The target is the sulfur carrier protein ThiS from a Hydrogenedentes bacterium.

Target sequence: MMTESITIIVNGESKTLAPETTLSMLLDDLGIDQQTTVALRNEEIVERAAFAQTKLEQGDTLELVAFVRGG

Starting nanobody, numbered sequentially along the chain: QVQLQESGGGSVQAGGSLRLSCVASGSISSILATDWYRQAPGKQRELVAGIFSPGVTYYGDFVKGRFTISRDNAKNTVYLQMDSLKPEDTAVYYCAASPKGTISPDDPYWGHGTQVTVSS

Predicted starting complex, target first:
Amino acid sequence: MMTESITIIVNGESKTLAPETTLSMLLDDLGIDQQTTVALRNEEIVERAAFAQTKLEQGDTLELVAFVRGG
Amino acid sequence: QVQLQESGGGSVQAGGSLRLSCVASGSISSILATDWYRQAPGKQRELVAGIFSPGVTYYGDFVKGRFTISRDNAKNTVYLQMDSLKPEDTAVYYCAASPKGTISPDDPYWGHGTQVTVSS
């Protein structure tokens, strides 16, 4: 099995991911509710419907804000 | 540590306008995004609008072009311009700032909230 990985910046911190990781897969790994997440990839909004089709690439900058419903 | 202070709330007639302000202080260079939320009695808190540090904005579905978020970097202030106000917009409006350096979005910094009341 090849040991390739990609490195991206998520909320200002470096993260190493498997190749072909999608935004949806990353959010699942982080335990983040995708339905309440706003994502900015390389300074462009990624629509929630596109999370599963958005493959992350080496050097991507990702900013994630998850809004919290009141308690 | 980031401190947020909201202002600009009050009572207006339906069809009127208000501008809310959120002034940030402290470690403000660490803020990734600033958001406005609202909560009406008996309802869950909901996202109104937000702005990422590069200036990209986003809005909750109900806004439909009536509200505009903006930022004045010189004053460390994020604004919510609310136009064409309806009684349904009556709520406490909260400013929240999400910091860099976390992957989990659980704990933004919160302001105390400002009341907006829209009467017919």

Every structure and outcome described here was computed, and none was measured.

## Round 1: D35E/T57A/P108L

In the starting binder, Asp35 of CDR1 grazed target Val65, Thr57 of CDR2 grazed target Ile45, and Pro108 of CDR3 had no steady partner. With all three mutated, the modelled interface improved, and this design became the template.

Glu35 and Ala57 remained marginal, while Leu108 just reached target Ala66 and Val68. Binder Leu32 and Ser98 settled against Val65, though Leu32 left target Asn11 and binder Pro54 left target Leu40 and Glu43. Better burial of Val65 may have helped, but no single mutation can be credited.

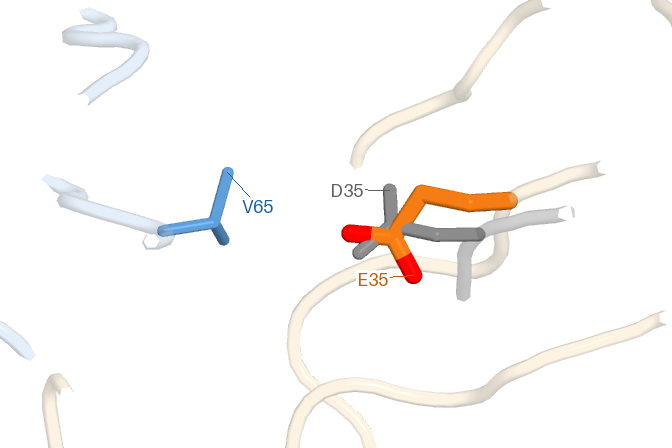
D35E near target Val65, with the old side chain gray, the new one orange and target residues blue. Throughout, dashed lines are the polar contacts of just the one model drawn; only those that persist from model to model count as bonds in the text.

## Round 2: S98K

Ser98, in CDR3, rested against target Val65. Putting lysine there was predicted to destabilize the complex.

Lys98 only skimmed Val65 and Ala66, and binder Leu32 also lost Val65, despite new backbone hydrogen bonds from binder Gly101 and Thr102 to target Asn11. A long, charged side chain probably fitted this nonpolar spot poorly.

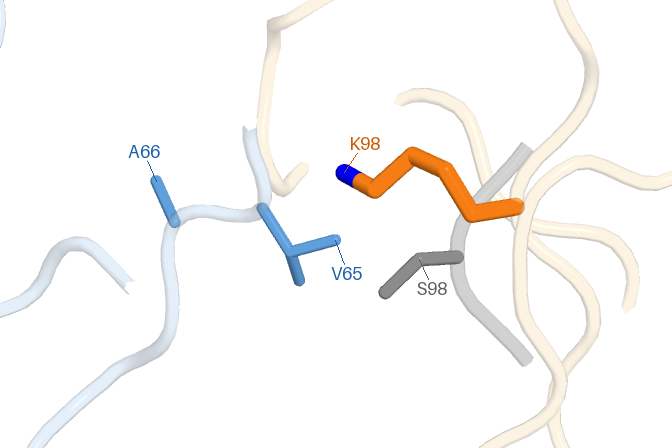
S98K beside target Val65 and Ala66.

## Round 3: L32A/K100R

Leu32 of CDR1 lay against target Glu63 and Val65, whereas Lys100 of CDR3 held no lasting contact. Computed binding went up with the pair of mutations, and both entered the template.

Arg100 formed a salt bridge with Glu63 and leaned on target Asn11. Ala32 largely withdrew, and binder Ala33 met Val65. Binder Pro105 gained target Phe67, while contacts with target Leu64 and Gly70 were lost. The salt bridge was a plausible source of the gain, perhaps with room made by the smaller Ala32, but the two changes arrived together.

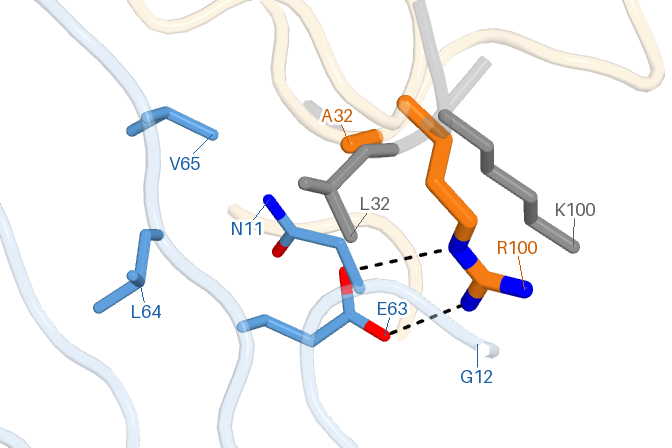
L32A/K100R with target Asn11, Gly12, Glu63, Leu64 and Val65.

## Round 4: I103L

Ile103, in CDR3, made a hydrophobic contact with target Ile32. Exchanging it for leucine left predicted binding about the same, and the template was kept.

Leu103 met the same residue, suggesting that this contact was indifferent to where the side chain branched.

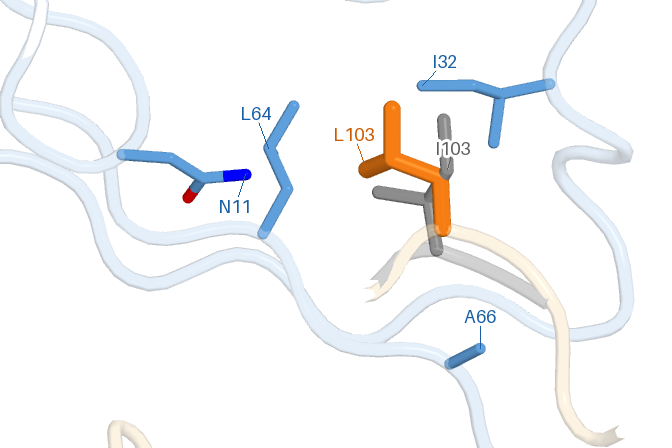
I103L among target Asn11, Ile32, Leu64 and Ala66.

## Round 5: Y58A/S98R

Tyr58 of CDR2 covered target Val38 and Ile45, and Ser98 sat against target Val65. The double mutant was predicted to bind far worse.

The binder shifted on the target. Ala58 only brushed Val38 and Leu40, and Arg98 made glancing contacts with Asn11 and Leu64 through Ala66. Binder Phe52 lost Val38, and binder Tyr37 lost its hydrogen bond to the backbone of target Val68. Removing an aromatic ring and crowding position 98 could each have contributed.

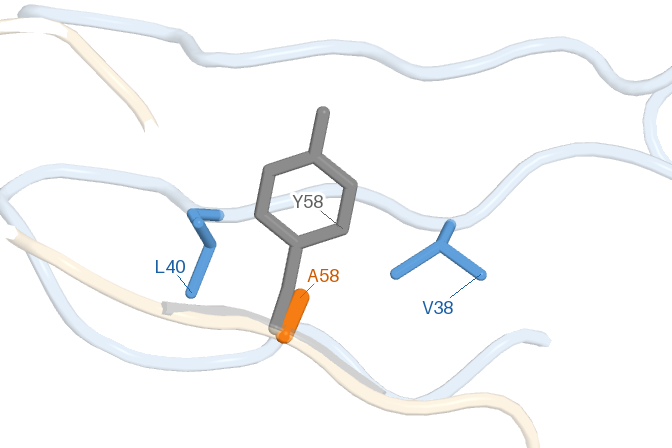
Y58A near target Val38 and Leu40, with the old binder laid onto the new pose.

## Round 6: E35D/S98A/R100K

Glu35 lightly touched target Val65, Ala66 and Phe67, Ser98 contacted Val65, and Arg100 engaged target Asn11 and Glu63. When all three were shortened, the modelled interface deteriorated sharply.

Asp35 and Lys100 had no steady partners, and Ala98 only grazed Val65. The lost salt bridge was an obvious suspect, although this round could not divide the cost among the mutations.

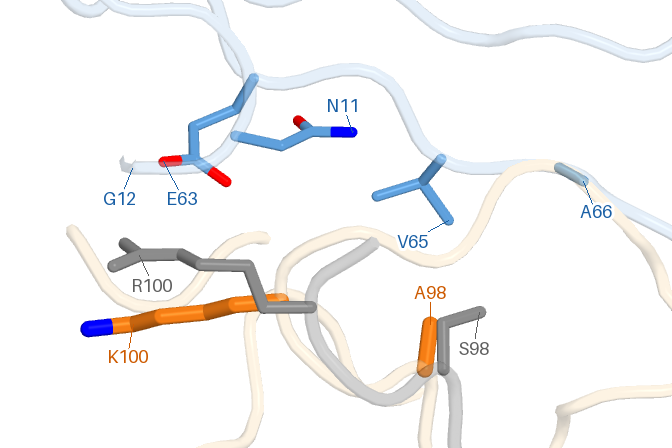
R100K and S98A with target Asn11, Gly12, Glu63, Val65 and Ala66.

## Round 7: S98F

Ser98, still against target Val65, was replaced by phenylalanine. This variant ranked lower than the template.

The ring did lie against Val65 and Ala66, and contacts with target Leu64 and Gly70 returned, but binder Pro105 lost target Phe67. Since lysine had also fared poorly, bulk at position 98 seemed to be a problem even without a charge.

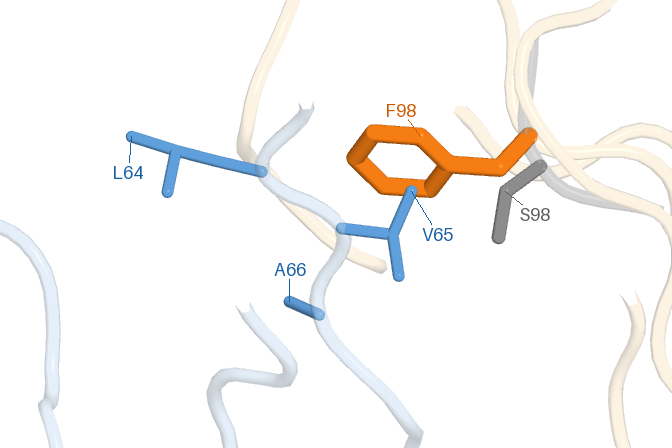
S98F beside target Leu64, Val65 and Ala66.

## Round 8: R100K/S104T

Arg100 paired with target Glu63 and touched Asn11, while Ser104 of CDR3 skimmed target Ala66. Mutating both sent computed binding down.

Thr104 was as peripheral as the serine, but Lys100 again found no stable partner, and binder Pro105 lost target Phe67. Positive charge alone apparently did not suffice; arginine's longer reach and broad guanidinium group probably suited Glu63 better.

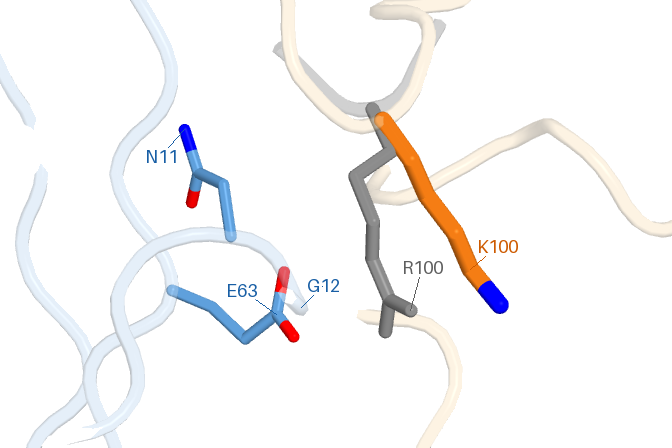
R100K with target Asn11, Gly12 and Glu63.

## Round 9: S98A

Here the only change was to remove the hydroxyl of Ser98, next to target Val65. The mutation was predicted to stabilize the complex and was carried into the template.

Ala98 kept the Val65 contact, and binder Glu35 now lay against target Phe67. A methyl group likely matched the valine without burying a polar group or crowding its neighbours. In hindsight, the loss in round 6 probably came from the other two mutations.

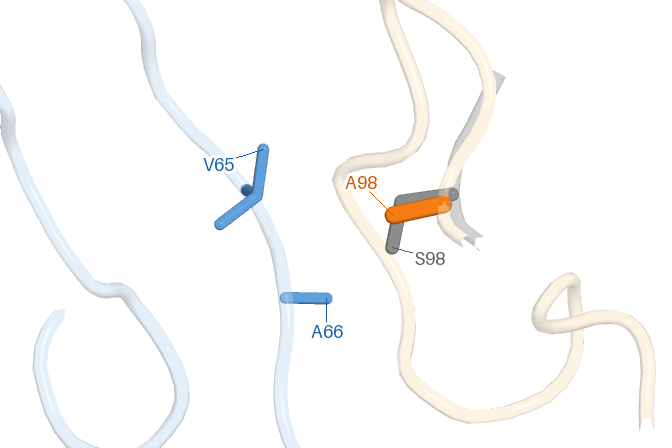
S98A beside target Val65 and Ala66.

## Round 10: Y58F/R100Y/G101N

Tyr58 contacted target Val38 and Ile45, Arg100 spanned target Asn11, Gly12 and Glu63, and Gly101 of CDR3 brushed Asn11. The triple mutant was predicted to bind worse.

Phe58 kept Val38 but lost Ile45. Tyr100 only grazed Asn11 and Glu63, and Asn101 added just a faint touch of target Glu13. Nothing appeared to replace the salt bridge.

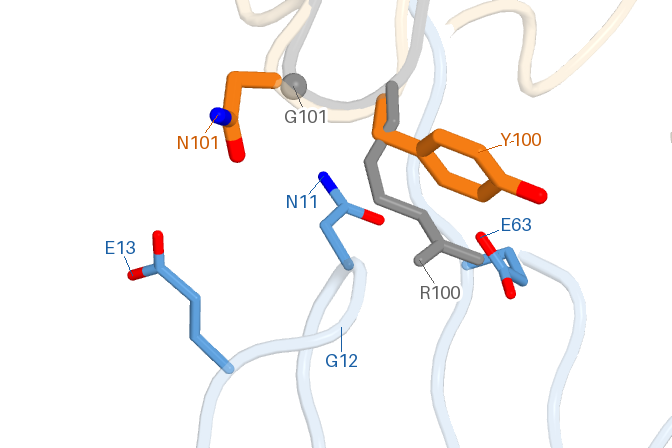
R100Y and G101N with target Asn11, Gly12, Glu13 and Glu63.

## Round 11: P54N/L108V

Pro54 of CDR2 rested on target Leu40, and Leu108 was at the fringe of target Ala66 and Val68. With both replaced, computed binding fell steeply.

Asn54 hardly reached Leu40 or Glu43. Val108 joined binder Ala33, Ala96 and Ala98 around target Phe67, but binder Leu47 lost that ring, Ala33 lost target Val65, and binder Gln44 lost its hydrogen bond to the backbone of target Gly71. The new contacts seemingly came at the expense of a better arrangement of the target's tail.

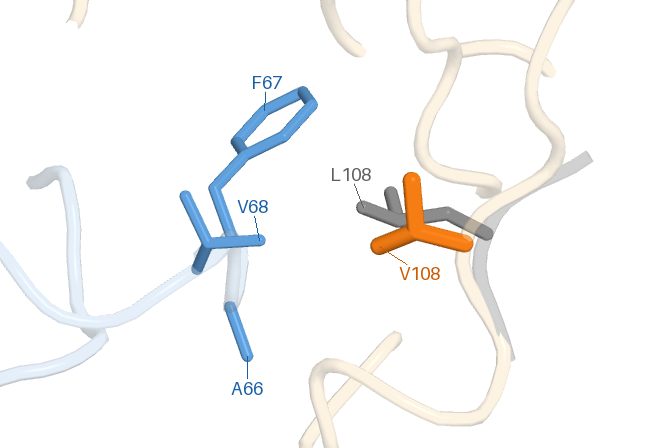
L108V near target Ala66, Phe67 and Val68.

## Round 12: R100Y

Arg100, with its salt bridge to target Glu63 and contacts with Asn11 and Gly12, was changed to tyrosine on its own. The design ranked far lower.

Tyr100 retained only a trace of contact with Glu63. This isolated the value of the arginine, most likely its charge pairing and fit against the Asn11 loop. The milder loss in round 10 suggested that the companion mutations there had partly compensated, though the contacts did not show how.

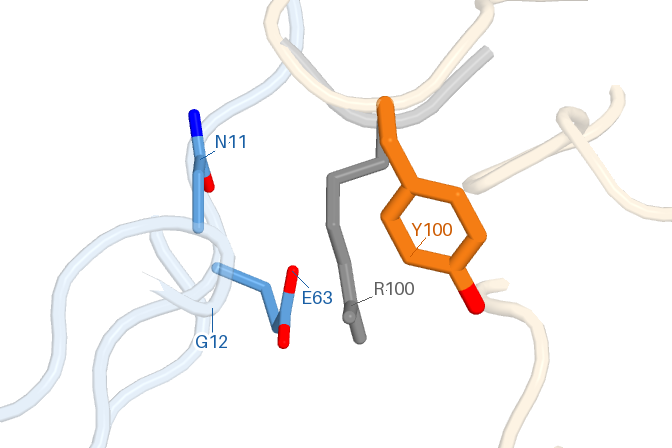
R100Y with target Asn11, Gly12 and Glu63.

## Round 13: R100F/G101D/L108W

In CDR3, Arg100 engaged target Asn11, Gly12 and Glu63, Gly101 skimmed Asn11, and Leu108 skimmed target Ala66 and Val68. The three substitutions were predicted to destabilize the complex severely.

Phe100 touched Asn11 and made a backbone hydrogen bond to it, and Trp108 reached Val65 and Ala66. However, the salt bridge was gone, Asp101 had no steady partner, and binder Glu35 and Pro105 both lost target Phe67. Added aromatic surface evidently did not repay those losses.

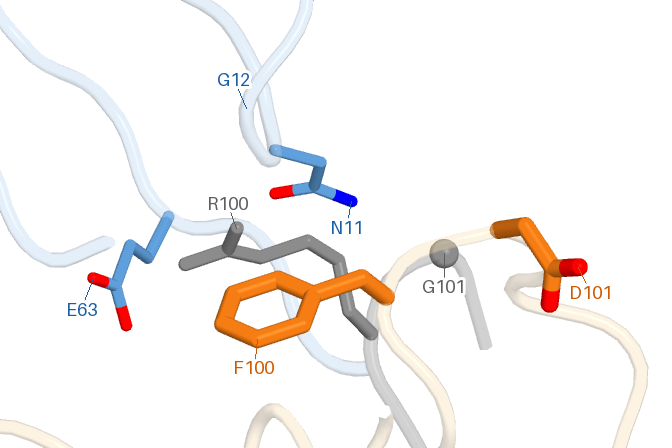
R100F and G101D with target Asn11, Gly12 and Glu63.

## Round 14: E35F

Glu35 lay against target Phe67. With phenylalanine in its place, the modelled interface deteriorated greatly.

Phe35 contacted both Val65 and Phe67, and binder Pro54 gained target Glu43. Yet binder Leu47 lost Phe67, binder Phe52 lost target Ile45, and the hydrogen bond from binder Gln44 to target Gly71 disappeared. The ring probably acted as a wedge, disturbing contacts on either side.

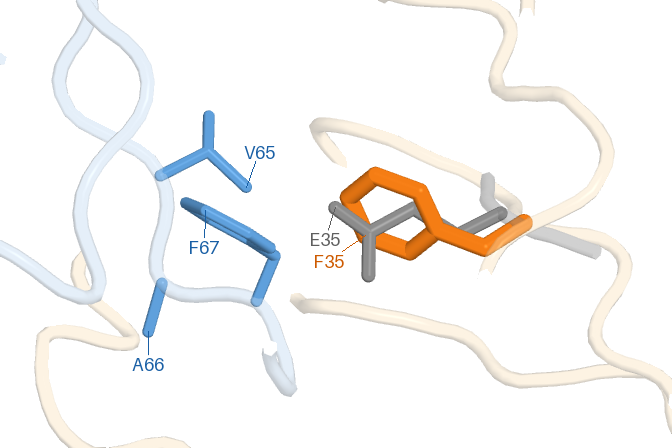
E35F among target Val65, Ala66 and Phe67.

## Round 15: F52Y/Y58N/L108F

Phe52 of CDR2 reached across target Val38, Leu40, Ile45, Glu63 and Val65. Tyr58 shared Val38 and Ile45, and Leu108 lightly touched target Ala66 and Val68. This combination ranked far below the template.

Tyr52 lost Ile45 and Glu63, and Asn58 kept only Ile45. Phe108 met Ala66, but binder Pro105 lost Ala66 and Phe67, and Arg100 lost target Asn11. Greater polarity over the hydrophobic patch and crowding in CDR3 were both possible causes.

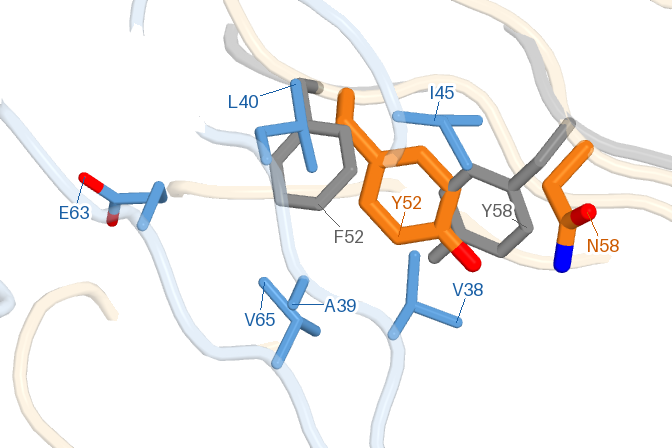
F52Y and Y58N with target Val38, Ala39, Leu40, Ile45, Glu63 and Val65.

## Round 16: P54V

Pro54, which contacted target Leu40, became valine. Computed binding was essentially unchanged, and the template stayed as it was.

Val54 only brushed Leu40 and Glu43, so the proline's contact seemed to contribute little.

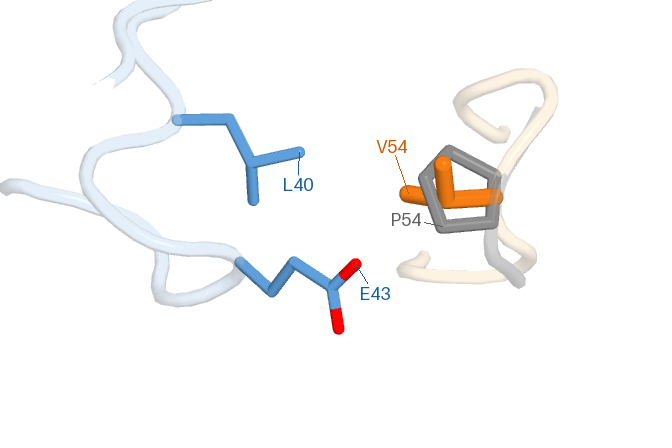
P54V near target Leu40 and Glu43.

## Round 17: P54V/I103L

Pro54, against target Leu40, and Ile103, against target Ile32, were now changed together. The design ranked about level with the template and was not adopted.

Val54 was again marginal. Leu103 kept Ile32 and added target Leu64, while binder Pro105 lost target Ala66, an exchange that may have balanced out.

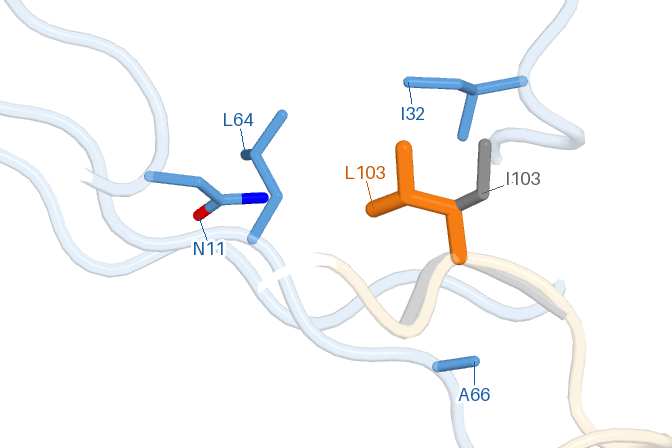
I103L among target Asn11, Ile32, Leu64 and Ala66.

## Round 18: A57S/Y58G/P105D

Ala57 grazed target Ile45, Tyr58 covered target Val38 and Ile45, and Pro105 of CDR3 nestled among target Thr36, Ala66, Phe67 and Val68. The resulting variant was predicted to bind far worse.

No placement of the binder could be trusted, so its new contacts were unknown. Stripping away the tyrosine ring while putting a charge into a largely nonpolar site plausibly undermined two anchors at once.

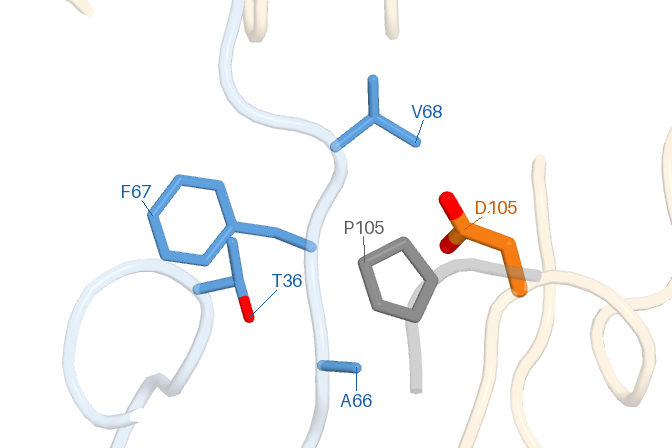
P105D with target Thr36, Ala66, Phe67 and Val68, the variant laid onto the earlier design's pose.

## The final design

The best design came from round 9 and carried L32A/D35E/T57A/S98A/K100R/P108L. It ranked far higher than the start, and its interface was predicted with moderate confidence.

Final sequence: QVQLQESGGGSVQAGGSLRLSCVASGSISSIAATEWYRQAPGKQRELVAGIFSPGVAYYGDFVKGRFTISRDNAKNTVYLQMDSLKPEDTAVYYCAAAPRGTISPDDLYWGHGTQVTVSS

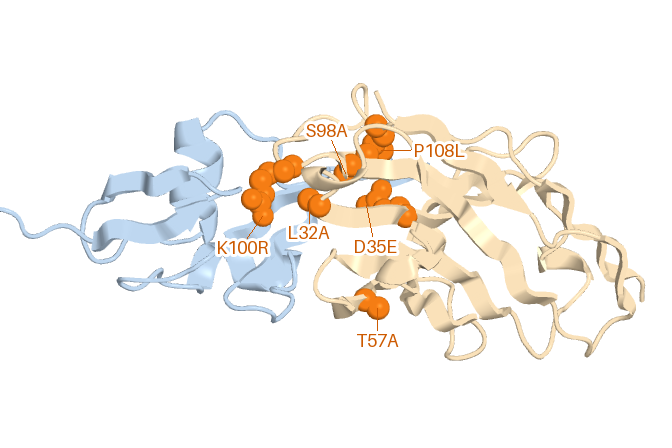
The whole final complex, with the target pale blue, the binder pale orange and side chains that differ from the start as orange spheres.

The predictions favored a binder that covered the target's hydrophobic strands and paired a charge at their edge. Binder Phe52, Val56 and Tyr58 covered the Val38, Leu40 and Ile45 patch, and every variant that gave up the ring at 58 fared far worse, though always alongside other mutations. Target Val65 was best met by small residues, Ala33 and Ala98. Target Glu63 called for Arg100, which neither lysine nor an aromatic residue replaced.

Along the target's tail, binder Glu35, Leu47 and Pro105 surrounded Phe67 and Trp110 met Val68, while Thr102, Tyr37 and Gln44 hydrogen-bonded to the backbone of Ala66, Val68 and Gly71, respectively. Binder positions 54 and 103 tolerated modest aliphatic swaps. The models argued against bulk at 35 or 98, against losing the arginine, and against buying a local contact at the cost of the arrangement around Phe67.